Engineer: How does a nanobody grip a surface that mixes exposed aromatic rings with acidic side chains, which are costly to strip of water? That is the problem posed by this septum formation-related domain-containing protein from Microbacteriaceae.

The target: MSSRSIRLVAAPILAAALAFSMSSCSVLDSVFGTPSAPVRDSQTGEITEGNDKADVFALRVGDCMNESTGSTEVSSVPTVPCAEAHDEEIYHSFMMKDGDFPGDSAITAESEKVCTPEFESFIGISYDESTLDWYPFTPTAGSWGEGDREVLCVAWDPAGKVTGSLKGAAR

The starting nanobody: QVQLAESGGGLVQPGGSLRLSCSASGGITNIFRMGWYRQAPGKQRELVASIVNGESGKTNYADSVKGRFTISRDNVEKRVYLEMNNLKPEDTAVYYCNALENIVHYWGQGTQVTVSS

The predicted pose of the binder on its target:
């Protein structure tokens, strides 16, 4: 099932509180802080309510979120509807070529090659001209070993939170 | 705990030069990009210059600083520099170091640059 849990360093899902049957999962989830899927509008797919611990592997293009704090490894992010104040917006997604882990430098280079022109398409002006910024959310060596190949292109405004989508902001 | 340490700000006359330095410490391992942002009183924070940490070392500059400022990186030390030449009064601002590690932003405390006679 979760062969795609690779951005998480790990979570062996096999902690079956055994045959205890299992009332069960919500208590373990609470103890370990297990991420959950965002709540979405069934017609548009847009996030409709905030989720402080949205599963990073459930993120989609168009999602808005707030800056994560804490450790250098991230399994969840605080998502919000884009109509609410937010720090970041996912504007593009692409898959790295399958194969051995290519190394951080190669992932960086491919992310720049893809996310920079997609930024211009999304914002409406080139990255060099914009006051907005971007960065990639990328596979790690650990998540790659679990099958993760997805890079998300993330736009943000260094000046502070925004409301609404940055699409077409042309600034 | 990740920390960015900035240095090199100060007071300088128009036409002068400064060199800012920033180092990242405390467990940051996969920095995608480091850069400098600035915020002048009453203005929004803006990108000044950034440099990708990969072998390419690709840079980006705000139009207002092109040809006057140079960003560079020490590939071994997780350190970034901003050489600021031909400084103008409109360069007066607090300058912030930023490091991006995957989805996480780290910010320095800021260093004041003042260009004034």
């Amino acid at each position: 099932m979760s062969s795609r849990s690779i951005r998480l360093v790990a979570a062996p899902i096999l902690a079956a509180a055994l045959a205890f049957s299992m009332s069960s999962c919500s208590v373990l989830d609470s103890v370990f802080g297990t991420p959950s899927a965002p709540v979405r509008d069934s017609q548009t797919g847009e996030i409709t309510e905030g989720n402080d611990k949205a599963d990073v592997f459930a993120l989609r293009v168009g999602d808005c979120m707030n800056e994560s704090t804490g450790s250098t490894e991230v399994s969840s992010v605080p998502t919000v509807p884009c109509a609410e104040a937010h720090d970041e917006e996912i504007y593009h997604s692409f898959m790295m070529k399958d194969g051995d882990f290519p190394g951080d430098s190669a992932i960086t280079a491919e992310s720049e090659k893809v996310c920079t022109p997609e930024f211009e398409s999304f914002i409406g002006i080139s990255y060099d001209e914009s006051t907005l910024d971007w960065y990639p959310f990328t596979p790690t060596a650990g998540s790659w070993g679990e099958g993760d190949r997805e890079v998300l292109c993330v736009a943000w405004d260094p000046a502070g939170k925004v409301t609404g989508s940055l699409k077409g902001a042309a600034r | 705990q990740v920390q960015l340490a900035e240095s090199g700000g100060g007071l300088v006359q128009p036409g002068g030069s400064l060199r800012l330095s920033c180092s990242a410490s405390g467990g940051i391992t996969n920095i995608f990009r480091m850069g400098w942002y600035r915020q002048a009183p009453g203005k929004q924070r803006e990108l000044v210059a950034s440099i990708v940490n990969g072998e390419s070392g690709k840079t980006n500059y705000a139009d207002s600083v092109k040809g006057r400022f140079t960003i560079s990186r020490d590939n071994v030390e997780k350190r970034v520099y901003l050489e600021m030449n031909n400084l103008k009064p409109e360069d007066t601002a607090v300058y912030y170091c930023n490091a991006l590690e995957n989805i996480v932003h780290y910010w320095g405390q800021g260093t004041q640059v003042t260009v004034s006679s």

Analyst: Its CDR3 lies against target strand residues Y135, F137 and W156, while CDR1 and CDR2 reach the helical D104, T108 and E112. Numbering is sequential along each chain, with no antibody scheme. All structures and binding effects here are model predictions, not experimental findings.

Engineer: Take F32L/G54K. In CDR1, F32 rests on target T108, W134 and P136; in CDR2, G54 grazes target S105.

Analyst: The pair underperforms badly in silico. No reliable pose emerges, so neither mutation can be singled out.

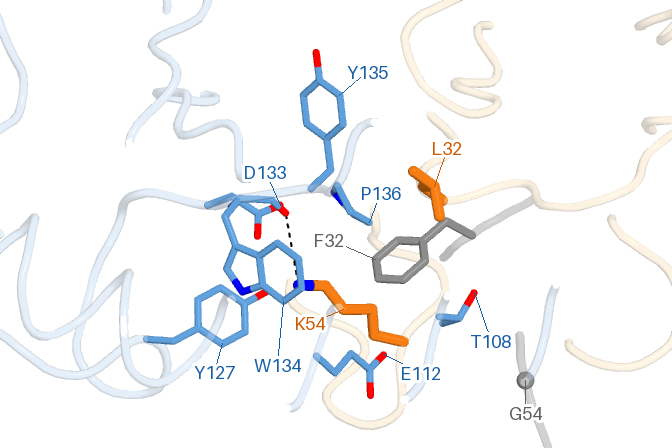
F32L/G54K near target T108, E112, W134 and P136, with old side chains gray, new ones orange and target residues blue. The close-ups each come from a single predicted structure, whose polar contacts are dashed; the text counts only contacts that most of the models share.

Engineer: What about G54I, at that same glycine?

Analyst: Computed binding goes up, making this the incumbent, the best design so far. The pose shifts: I54 meets target E112, and binder E55 gains a backbone hydrogen bond to it, despite their like charges. A side chain here probably fills space that glycine leaves empty.

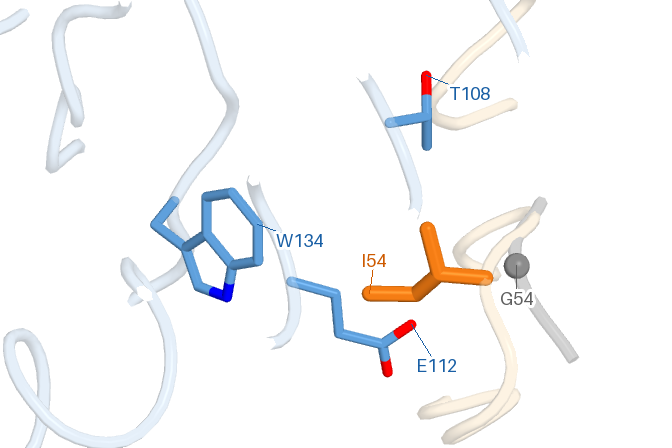
G54I near target T108, E112 and W134, with the old binder laid onto the new pose.

Engineer: And S56Y? This CDR2 serine makes a backbone hydrogen bond to target E112.

Analyst: The modelled interface deteriorates sharply. Y56 only brushes E112, and binder E55 loses its bond there too. The ring may be too bulky for this loop arrangement.

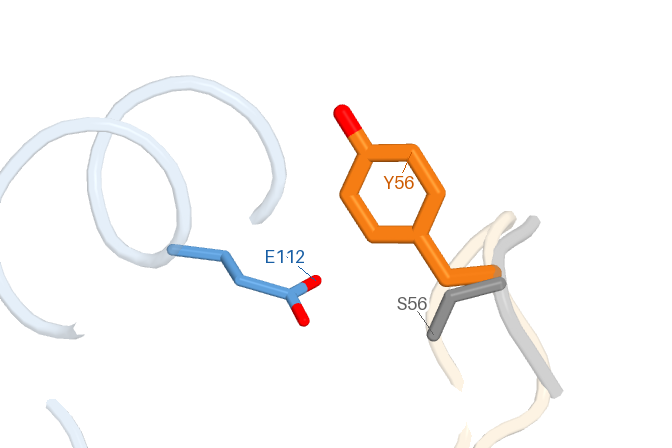
S56Y near target E112, with the old binder laid onto the new pose.

Engineer: In CDR3, I103 nestles among target M65, V74, Y135 and F137. What does I103L do?

Analyst: It is expected to reduce affinity greatly. Leucine trades target V74 for V77, and binder R33 loses its salt bridge to target D133. The patch seems sensitive to where the side chain branches.

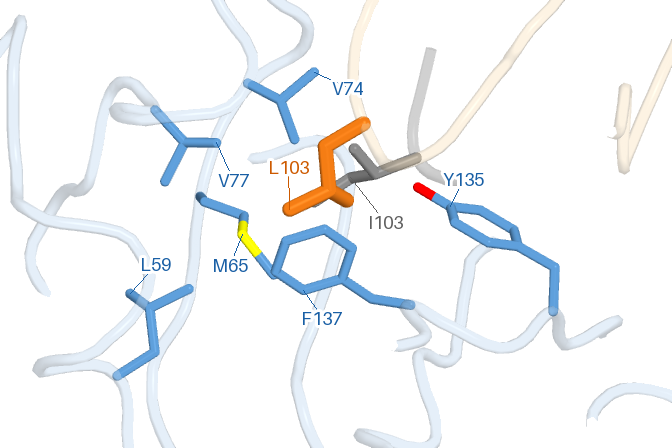
I103L among target M65, V74, V77, Y135 and F137.

Engineer: How does M34Y fare? This CDR1 methionine has no lasting contact with the target.

Analyst: It outperforms the incumbent in silico and is carried forward. Y34 makes no lasting contact either, so the interface offers no explanation; an effect on the nanobody's own packing is possible.

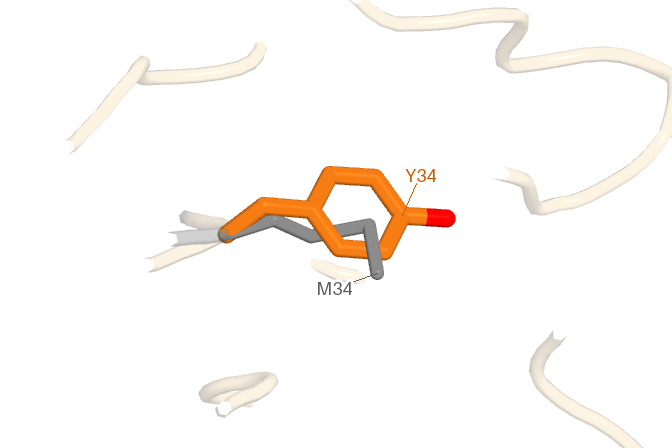
M34Y, with no target residue close enough to draw.

Engineer: Consider T29S/F32Y in CDR1. T29 skims target D104, and F32 now touches target T108, W134, Y135 and P136.

Analyst: This is expected to be a much weaker binder. S29 still skims D104, but Y32 loses T108. The added hydroxyl may fit poorly, though the pairing leaves that uncertain.

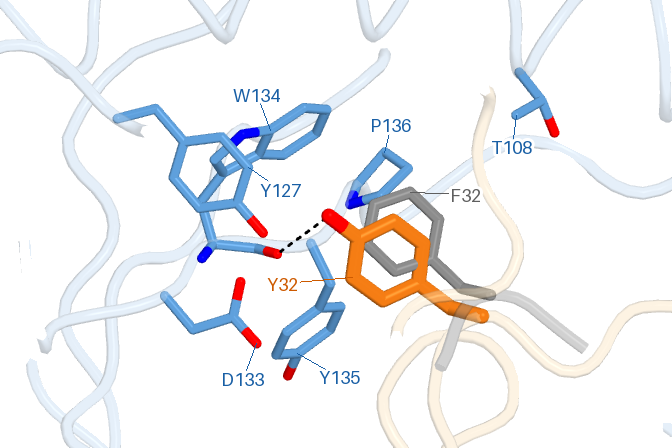
F32Y near target T108, W134, Y135 and P136.

Engineer: And G27R, at a CDR1 glycine with no persistent target contact?

Analyst: Computed binding goes down. R27 finds no partner, and binder S56, K58 and H105 lose contacts. Positive charge alone apparently earns nothing here, and replacing glycine may strain the loop.

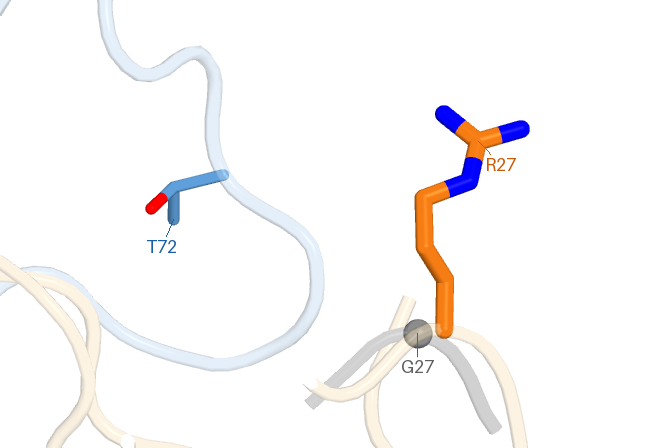
G27R near target T72.

Engineer: What of G27S/N102Q? Besides that glycine, it changes CDR3's N102, which touches target F137 and T138 and hydrogen-bonds to T138's side chain and backbone.

Analyst: The design underperforms by a wide margin in silico. S27 stays out of contact and Q102 keeps the hydrogen bonds, but binder E55 and S56 lose theirs to target E112. Either mutation could be unsettling the fit.

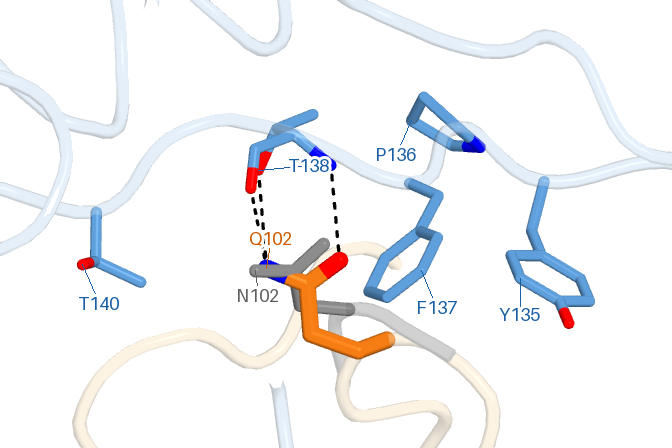
N102Q near target F137, T138 and T140.

Engineer: Take N30D/V104I. CDR1's N30 lies against target D104 and hydrogen-bonds to target T108; CDR3's V104 touches target T69.

Analyst: The modelled interface deteriorates. D30 loses the hydrogen bond and puts negative charge beside D104, while I104 moves to target T72 and V74. Repulsion is plausible, but neither mutation is isolated.

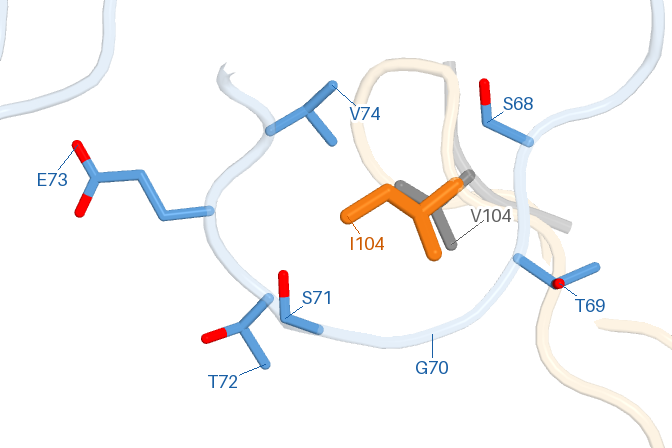
V104I near target T69, T72 and V74.

Engineer: What about F32L alone, replacing the ring against target T108, W134, Y135 and P136?

Analyst: Computed binding goes down steeply. Leucine retains only P136, suggesting that a broad, flat ring is needed to span this surface.

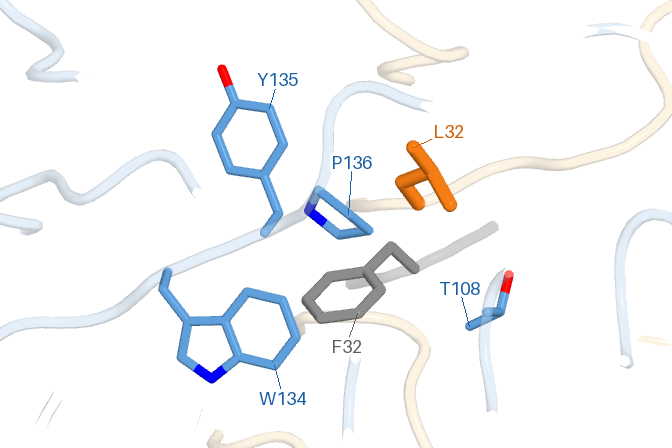
F32L near target T108, W134, Y135 and P136.

Engineer: And K58L? CDR2's K58 lies along target Y127 and D128, hydrogen-bonding to the backbones of target Y127 and S130.

Analyst: That is expected to be a far weaker binder. The pose shifts, and L58 settles against target E112. Leucine cannot donate side-chain hydrogen bonds, so an anchor is probably lost.

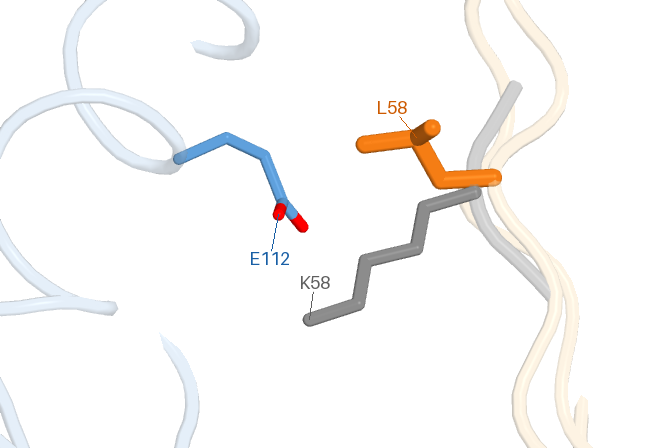
K58L near target E112, with the old binder laid onto the new pose.

Engineer: Consider R33W/I54L. CDR1's R33 forms a salt bridge with target D133 and touches target W156 and P158; I54 contacts target E112 and W134.

Analyst: The modelled interface improves greatly, and both mutations join the incumbent. W33 hydrogen-bonds to D133 and still lies on W156 and P158, while L54 keeps E112. Binder Y37, L47 and H105 gain contacts with target P158, A159 and E88, respectively, although binder E55 and S56 lose their bonds to E112. An indole may suit this spot by combining a donor with a broad nonpolar face, but the credit belongs to the pair.

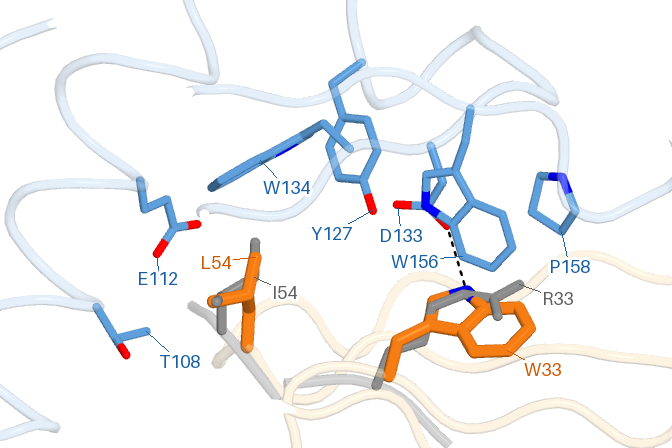
R33W/I54L near target E112, D133, W134, W156 and P158.

Engineer: How about L100I/Y106V in CDR3? L100 sits on target Y135 and W156, and Y106 on target T72.

Analyst: Computed binding is essentially unchanged, so the incumbent stays. I100 keeps both partners, while V106 loses contact. The T72 contact may matter little, unless the changes offset each other.

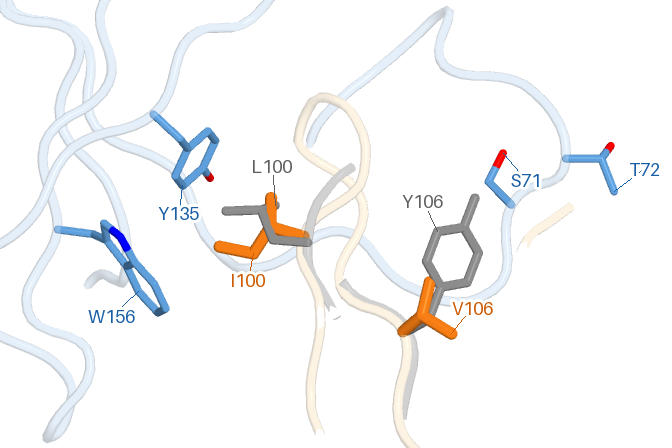
L100I/Y106V near target S71, T72, Y135 and W156.

Engineer: And Y106F, at that tyrosine against target T72?

Analyst: It ties in silico and is not kept. F106 touches target S71 and T72, so the hydroxyl seems dispensable.

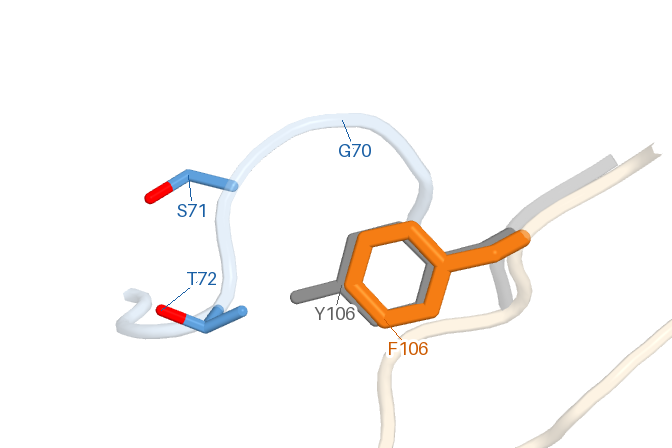
Y106F near target G70, S71 and T72.

Engineer: What does L54T do, given that L54 leans on target E112?

Analyst: Expected affinity holds level, and leucine stays. T54 keeps the contact and adds a hydrogen bond to E112, which perhaps only repays the cost of displacing water.

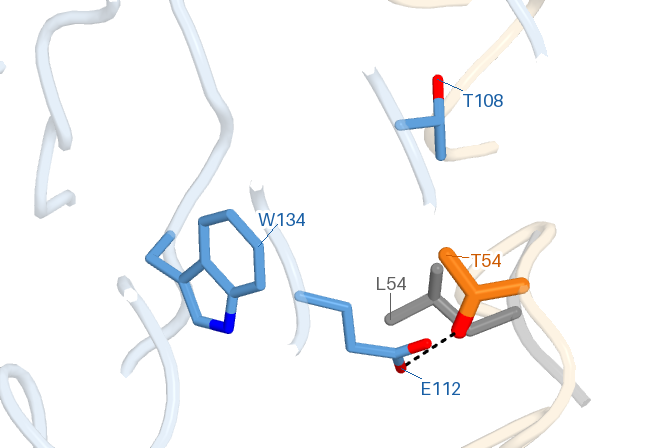
L54T near target T108, E112 and W134.

Engineer: And T29S alone, where threonine grazes target D104?

Analyst: The modelled interface is about as good as before, and the incumbent stands. Serine grazes D104 too. This points toward F32Y as the problem in the earlier pair, though the background has since changed.

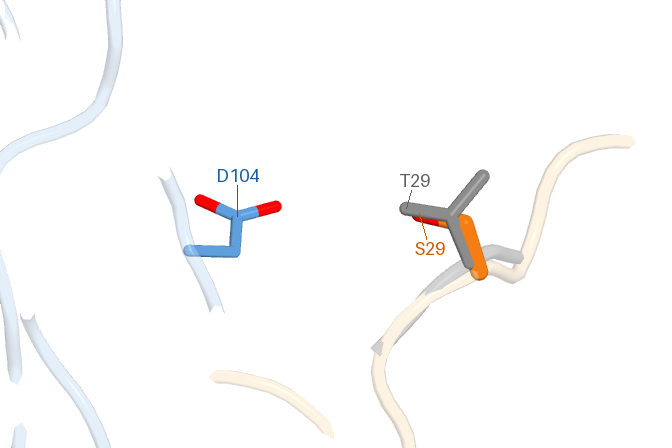
T29S near target D104.

Engineer: Which design comes out best?

Analyst: The one carrying R33W/M34Y/G54L relative to the start. It is expected to be a far stronger binder, with a confidently predicted interface.

Its sequence: QVQLAESGGGLVQPGGSLRLSCSASGGITNIFWYGWYRQAPGKQRELVASIVNLESGKTNYADSVKGRFTISRDNVEKRVYLEMNNLKPEDTAVYYCNALENIVHYWGQGTQVTVSS

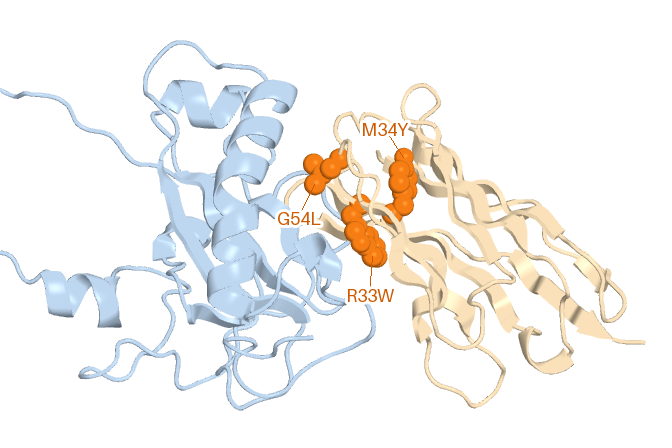
The whole final complex, target pale blue and binder pale orange, with side chains that differ from the start as orange spheres.

Engineer: So what does this target want from a binder?

Analyst: The predictions favor phenylalanine at binder position 32 across target T108 and W134 to P136, isoleucine at 103 in the hydrophobic patch around target M65 and F137, and lysine at 58 donating to the target backbone. They favor W33, paired with L54, bridging target D133 and W156, plus Y34 for reasons the contacts leave open. Position 54 does better with a side chain reaching target E112, and leucine and threonine serve equally. Binder N30 and N102 supply hydrogen bonds to target threonines, though neither is changed alone, while positions 29 and 106 look tolerant.

The predictions disfavor a bulky ring at 56, arginine at 27 and, less certainly, tyrosine at 32 or an acid facing target D104. They also warn against treating leucine as a safe substitute at 32, 58 or 103, where exact shape or hydrogen bonding appears to matter more than hydrophobicity.